# Minibinder mutants against an antibiotic biosynthesis monooxygenase

The target is an antibiotic biosynthesis monooxygenase from Alphaproteobacteria.

Target sequence: MSYRSLLVFRVHPGQGAEAAAAFLAHGVLTECAAAIPQFVTGEMRRSANDPDKLCVIADWSDPQGWHDWMAHPVRAAQLAALGHFVAEIEHSDVYAAVLR

Starting minibinder: MLYELYKEAKESGSREKIREFFKAQFEKYPEEWKKIADELRKMSDDELRFIAKFEFGPEFADEYVKLVRRYLKELEEEQ

Predicted starting complex, target first:
Amino acid sequence: MSYRSLLVFRVHPGQGAEAAAAFLAHGVLTECAAAIPQFVTGEMRRSANDPDKLCVIADWSDPQGWHDWMAHPVRAAQLAALGHFVAEIEHSDVYAAVLR
Amino acid sequence: MLYELYKEAKESGSREKIREFFKAQFEKYPEEWKKIADELRKMSDDELRFIAKFEFGPEFADEYVKLVRRYLKELEEEQ
Repeated sequence: MSYRSLLVFRVHPGQGAEAAAAFLAHGVLTECAAAIPQFVTGEMRRSANDPDKLCVIADWSDPQGWHDWMAHPVRAAQLAALGHFVAEIEHSDVYAAVLR
Repeated sequence: MLYELYKEAKESGSREKIREFFKAQFEKYPEEWKKIADELRKMSDDELRFIAKFEFGPEFADEYVKLVRRYLKELEEEQ
């Protein structure tokens, strides 16, 4: 069973492309994968409708992995390196699959 | 649980809760603290205050800086 997290954030006006490149160059998802055994995969995307809105989508084998990541010192260090881009966190949560 | 302490610290903004979170984080992840220590040591107090504003709010920036410097010093003294 997999769980999916969604992080949606806005960067400062005009910085969408630069921020995305910086997050990727820093290897934020690679660092998470190395730190958290329950991390499965992830990706970053830019909003097609708002060039300064970014999201990170990730899959976890257990929501405990996401909980551990949120409290992890490596995540805090990423914020130190990249947080100057971030103007606002719009959403951050982890979800279980819903059957139809 | 460490995530619950993080949430409490973030939502309440209590200096006591922030101290509890840092203590628990350092105890749970001492090797990861060692890995990021050099990066944190290079940061100015103003850069650390920026992180604190984002994580816990501007009122608690002084506590965040003190806690980071304290745990960096503890790592140094283990050597």

Nobody measured binding here: both the structures and the effects described below were computed by a structure prediction model.

## The Tyr29 loop and helix 4

The first mutant carried the edit Tyr29 to Asn, with the starting design as the baseline. Tyr29 sits in the binder's loop between helices 2 and 3, where it packed against the target's His72 and Pro73. The edit was expected to hurt affinity badly, so the baseline kept its tyrosine. Asn29 still reached Pro73 but lost His72, and the nearby salt bridge between the binder's Lys28 and the target's Asp68 disappeared too. A small polar side chain probably covers this patch less well than an aromatic ring.

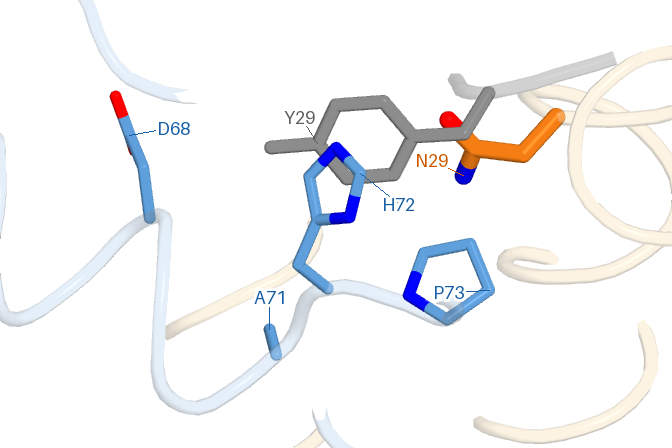
Close-up of Tyr29 to Asn, with the old side chain in gray, the new one in orange and the target's Asp68, Ala71, His72 and Pro73 in blue. Dashes in these pictures mark polar contacts in a single prediction; the text counts only contacts that most of the models share.

The next mutant moved to helix 4 of the binder, with the edit Phe54 to Arg. Phe54 lay against the target's Leu79 and Val86, a greasy pair. Predicted binding was essentially unchanged, and the edit was not carried forward. Arg54 gave up Leu79 but stayed on Val86, and its side chain formed a hydrogen bond to that residue's backbone. The new polar contact may have roughly paid for the lost nonpolar one.

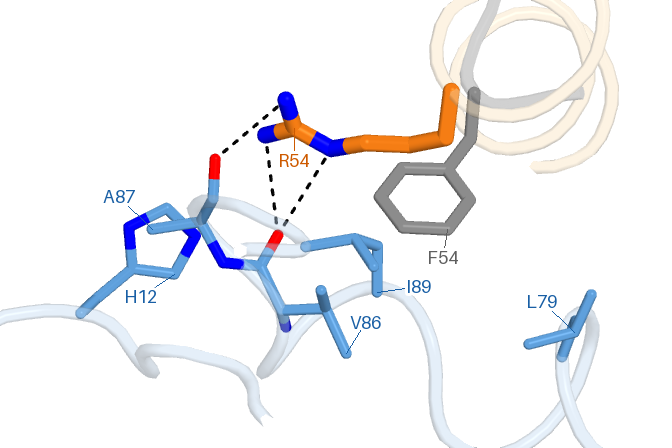
Close-up of Phe54 to Arg, with the target's His12, Leu79, Val86, Ala87 and Ile89.

## Helix 3 against the alanines

Glu39 is on the binder's helix 3, and in the baseline it only grazed the target's Ala77 and Ala81. The edit tried here was Glu39 to Phe. It was predicted to boost binding, and Phe39 became part of the baseline. The new ring packed against Ala77, Ala80 and Ala81. These are small nonpolar residues, so a large nonpolar side chain plausibly suits them better than a charged one that hardly met them.

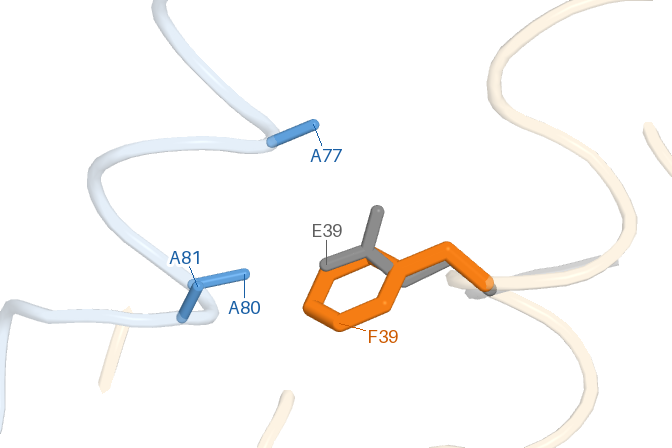
Close-up of Glu39 to Phe, with the target's Ala77, Ala80 and Ala81.

Earlier on the same helix, Glu32 rested on the target's His72. This mutant had the edit Glu32 to Trp. It was expected to enhance affinity, and the baseline took on Trp32. The tryptophan kept His72 and added Ala34, Ala35 and Val74, while the binder's Ile36 let go of Val74. The likely gain is the broad aromatic surface, which covers several nonpolar residues at once.

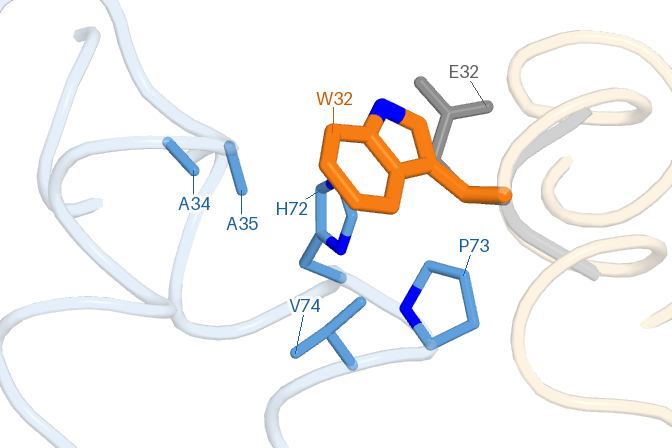
Close-up of Glu32 to Trp, with the target's Ala34, Ala35, His72, Pro73 and Val74.

## Helix 5 and helix 2

Val68 lies on helix 5 of the binder and had no steady contact with the target. The edit was Val68 to Leu, which adds a little nonpolar bulk. The mutant was predicted to bind better than the baseline, and Leu68 was kept. The new side chain did not touch the target either. Contacts shifted elsewhere: the binder's Leu40 gained Ala77 and Met43 gained Ala81, while Ile51 exchanged Leu79 for Ala76, Ile36 lost Ala77 and Phe39 lost Ala80. Such a mixed set of changes does not explain the improvement.

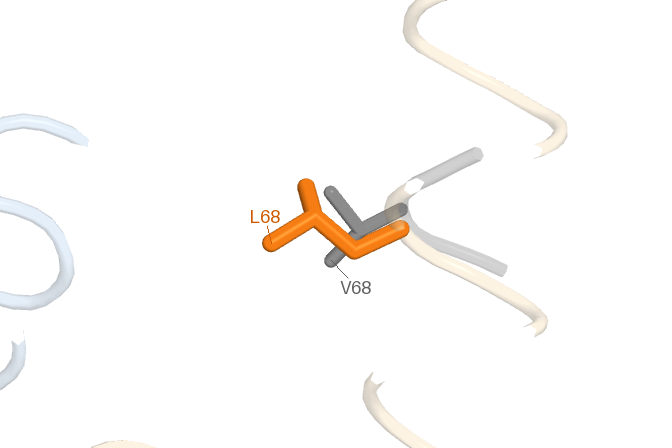
Close-up of Val68 to Leu, with no target residue close enough to be drawn.

On helix 2, Lys28 formed a salt bridge with the target's Asp68. The edit Lys28 to Gln removed the positive charge while keeping a polar side chain. Affinity was expected to stay about where it was, and the baseline retained Lys28. Gln28 made no steady contact with the target. The salt bridge therefore seems to contribute little by itself, perhaps because charged groups must give up water to pair.

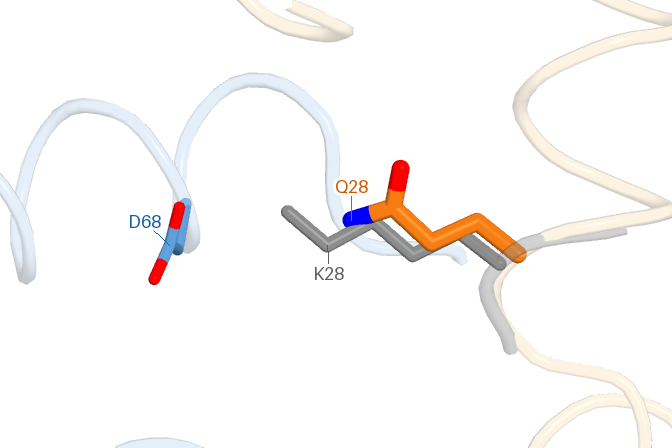
Close-up of Lys28 to Gln, with the target's Asp68.

## Tyr29 again, and Tyr64 on helix 5

Another mutant returned to the loop with Tyr29 to Ile, replacing the ring that touched His72 and Pro73 with a nonpolar side chain that has no ring. It was predicted to diminish binding severely, and the edit was dropped. Like Asn29, Ile29 held on to Pro73 and lost His72. The salt bridge from Lys28 vanished again, Leu2 lost Ala71 and Gln25 lost Pro73, although Ile36 picked up Val74. Since neither a polar nor a nonpolar replacement served, the aromatic character of tyrosine is probably what matters here.

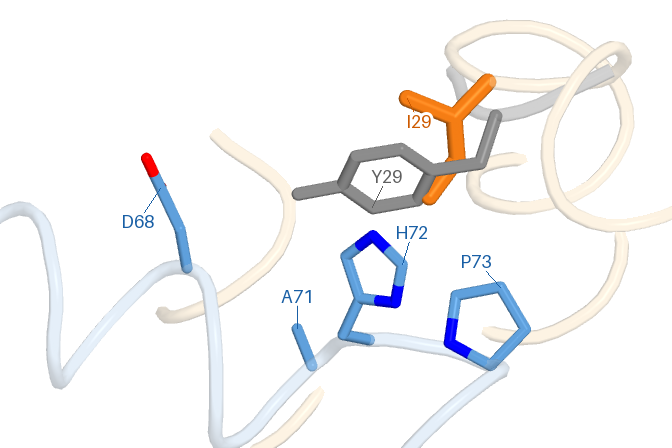
Close-up of Tyr29 to Ile, with the target's Asp68, Ala71, His72 and Pro73.

Tyr64 is on helix 5 and, like residue 68, made no steady contact with the target. The edit was Tyr64 to Ile. This one was expected to hurt, and Tyr64 stayed in the baseline. Ile64 did not reach the target. Elsewhere, Leu40 lost Ala77, Met43 lost Ala81 and Phe54 lost Gly83, while Ile36 gained Ala77. The direct contacts give no reason for the drop; an indirect effect through the binder's own fold is possible but not shown.

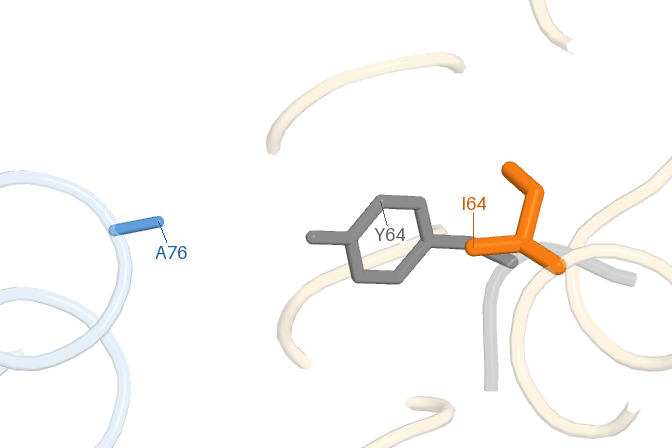
Close-up of Tyr64 to Ile, with the target's Ala76.

## The middle of the interface, helices 3 and 4

Ile36, on helix 3, packed against the target's Pro73 in the baseline. The edit Ile36 to Ser put a small polar side chain in its place. The predicted loss of affinity was large, and Ile36 remained. Ser36 still touched Pro73 and even gained a side-chain hydrogen bond to its backbone. Leu40 and Met43 lost their alanine contacts, and Ile51 moved from Ala76 back to Leu79. The hydrogen bond evidently did not make up for the missing nonpolar bulk, which is the likeliest cause.

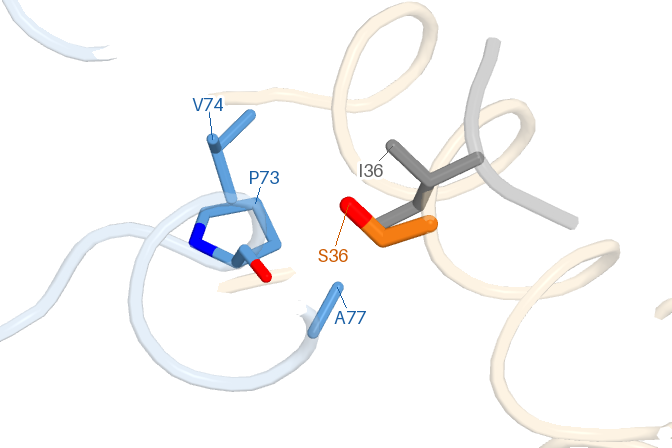
Close-up of Ile36 to Ser, with the target's Pro73, Val74 and Ala77.

Leu48 begins helix 4 and made only a marginal contact with the target's Ala80. The edit was Leu48 to Ala. Binding was predicted to weaken, so the baseline was left alone. Ala48 had no steady contact, and Leu40, Met43 and Ile51 each lost an alanine, while Ile36 gained Val74 and Phe39 gained Ala80. Reduced nonpolar bulk may be to blame, but so slight a contact does not account for the result on its own.

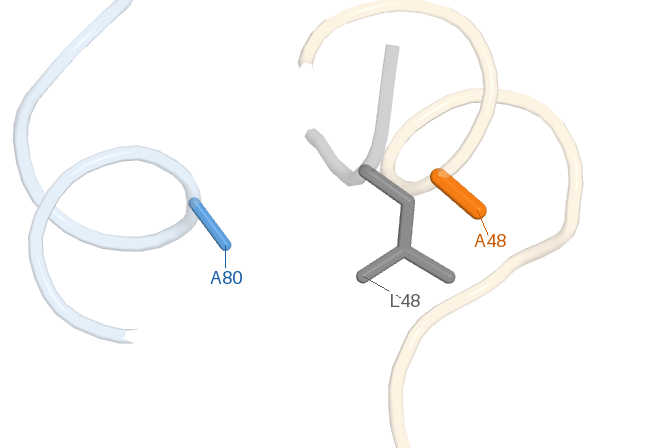
Close-up of Leu48 to Ala, with the target's Ala80.

Leu40, one turn along helix 3 from Ile36, packed against the target's Ala77. The edit Leu40 to Tyr offered a larger side chain with a polar hydroxyl. It was expected to reduce affinity, and leucine was retained. Tyr40 kept Ala77 and added a side-chain hydrogen bond to its backbone. Around it, Ile36 gained Ala77, Phe39 gained Ala80 and Ile51 gained Leu79, whereas Met43 lost Ala81, Ile51 lost Ala76 and Phe54 lost Gly83. The contact list does not settle why this was worse; the extra size may have disturbed the neighboring packing.

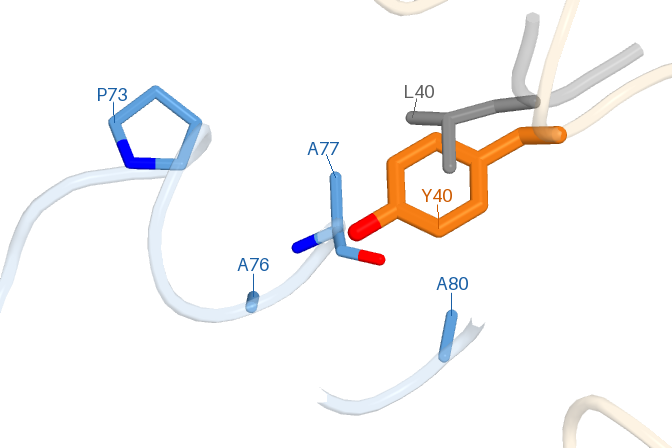
Close-up of Leu40 to Tyr, with the target's Pro73, Ala76, Ala77 and Ala80.

Glu47, also near the start of helix 4, skimmed the target's Ala80. The edit was Glu47 to Asp, which keeps the negative charge on a shorter side chain. No real change in affinity was predicted, and Glu47 stayed. Asp47 brushed Ala80 just as lightly, as might be expected when the charge is the same and the contact so small.

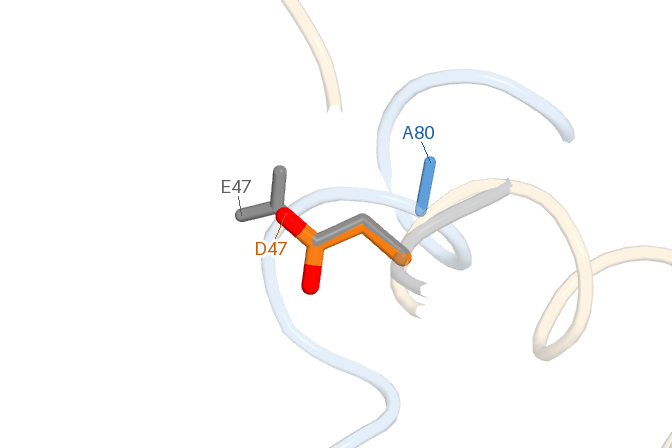
Close-up of Glu47 to Asp, with the target's Ala80.

## Helix 1, and Trp32 revisited

On helix 1, Tyr3 packed against the target's Trp66, His67 and Met70. The edit was Tyr3 to Ile. The mutant was expected to bind less well than the baseline, which kept Tyr3. Ile3 reached only His67, and the neighboring Tyr6 lost Met70. An aromatic side chain probably offers more surface to this cluster than isoleucine can.

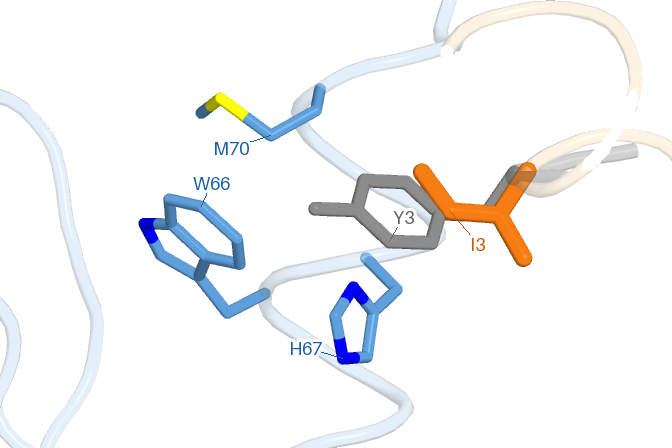
Close-up of Tyr3 to Ile, with the target's Trp66, His67 and Met70.

Trp32 by now covered the target's Ala34, Ala35, His72 and Val74. The edit Trp32 to Asp swapped it for a short, charged side chain. This was predicted to reduce affinity sharply, and Trp32 was kept. Asp32 formed a hydrogen bond to His72 and still touched Val74, but both alanines were left uncovered. The salt bridge from Lys28 was also lost, along with contacts from Met43 and Phe54, while Ile36 and Ile51 gained some. Losing the broad nonpolar surface is the probable reason.

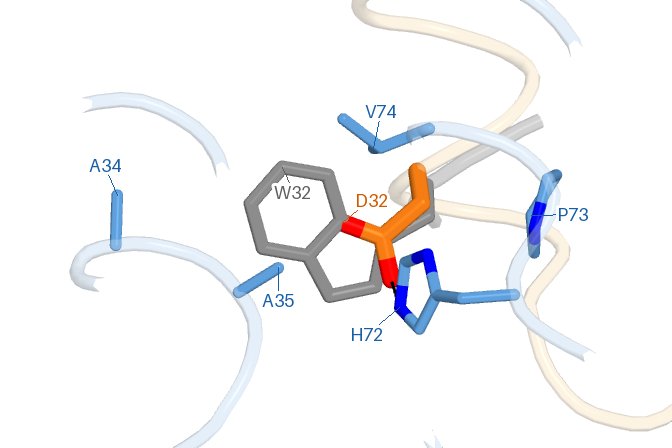
Close-up of Trp32 to Asp, with the target's Ala34, Ala35, His72, Pro73 and Val74.

## Combined edits across the helices

One mutant joined four edits: Phe26 to Lys on helix 2, Phe39 to Lys on helix 3, and Phe50 to His and Glu55 to Asp on helix 4. Phe26 had no steady contact with the target; Phe39 packed against Ala77 and Ala81; Phe50 against Gly83 and His84; and Glu55 held a salt bridge with Arg75 while touching Leu79. Together they were expected to help, and all four entered the baseline. Lys39 formed a salt bridge with the target's Glu31 and a hydrogen bond to His26. His50 kept its neighbors and added a side-chain hydrogen bond to the backbone of Ala80. Asp55 kept the salt bridge but not Leu79, and Lys26 stayed clear of the target. The added polar and charged pairings may explain the gain, but no single edit can be credited.

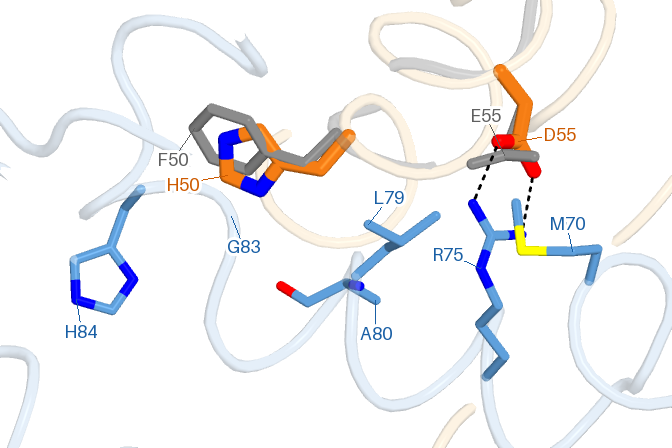
Close-up of Phe50 to His and Glu55 to Asp, with the target's Met70, Arg75, Leu79, Ala80, Gly83 and His84.

Another mutant combined Tyr3 to Phe and Tyr6 to His on helix 1, Tyr29 to Val in the loop and Glu47 to Leu on helix 4. In the baseline, Tyr3 met Trp66, His67 and Met70, Tyr6 lay on Met70, Tyr29 covered His72 and Pro73, and Glu47 barely met Ala80. Binding was predicted to fall steeply, and none of the four was adopted. The model did not place this mutant reliably on the target, so its new contacts cannot be read. Losing the ring at position 29 fits the two earlier mutants there, but the share of each edit is unknown.

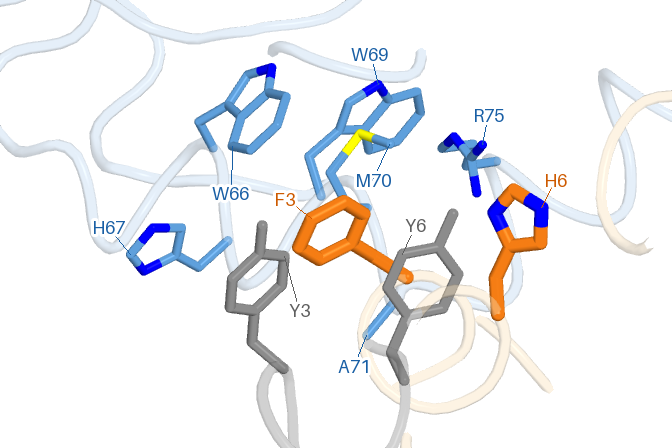
Close-up of Tyr3 to Phe and Tyr6 to His, with the mutant laid onto the baseline's pose and the target's Trp66, His67, Trp69, Met70, Ala71 and Arg75.

## The best design

The best design overall was the mutant that added Lys26, Lys39, His50 and Asp55 to a baseline already holding Trp32 and Leu68. It was predicted to bind far better than the starting design, with a confidently modelled interface.

Final sequence: MLYELYKEAKESGSREKIREFFKAQKEKYPEWWKKIADKLRKMSDDELRHIAKFDFGPEFADEYVKLLRRYLKELEEEQ

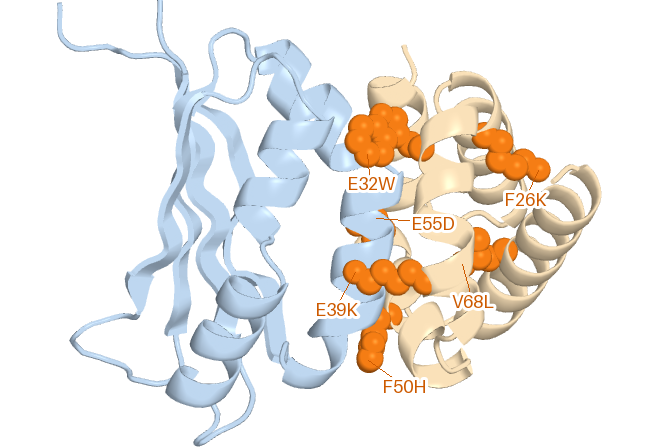
The whole final complex, with the target in pale blue, the binder in pale orange and the side chains that differ from the start as orange spheres.

## What this target wants from a binder

The predictions favor a mostly nonpolar, partly aromatic surface laid along the target's helix from Trp66 to His84. Tyr29 stood out: asparagine and isoleucine each cost a great deal, so an aromatic side chain facing His72 and Pro73 looks worth keeping. Position 32 favored tryptophan over both acidic residues, thanks probably to its reach over Ala34, Ala35 and Val74. Ile36 should stay nonpolar against Pro73, Leu40 was preferred to tyrosine beside Ala77, and Tyr3 was preferred to isoleucine near Trp66 and Met70.

Polar contacts seemed to help only in some places. At position 39, phenylalanine improved on glutamate, and lysine, able to pair with Glu31, arrived in a better combination but was never tested alone. The same doubt covers His50 and Asp55. The Lys28 salt bridge looked dispensable, and position 54 tolerated arginine as well as phenylalanine.

What the predictions advise against is trading nonpolar bulk at the center for a small polar side chain, even one that gains a hydrogen bond, as Ser36 and Asp32 did. Residues away from the target also deserve care: edits at positions 64 and 68 shifted the predicted affinity without touching it, for reasons the contacts do not reveal.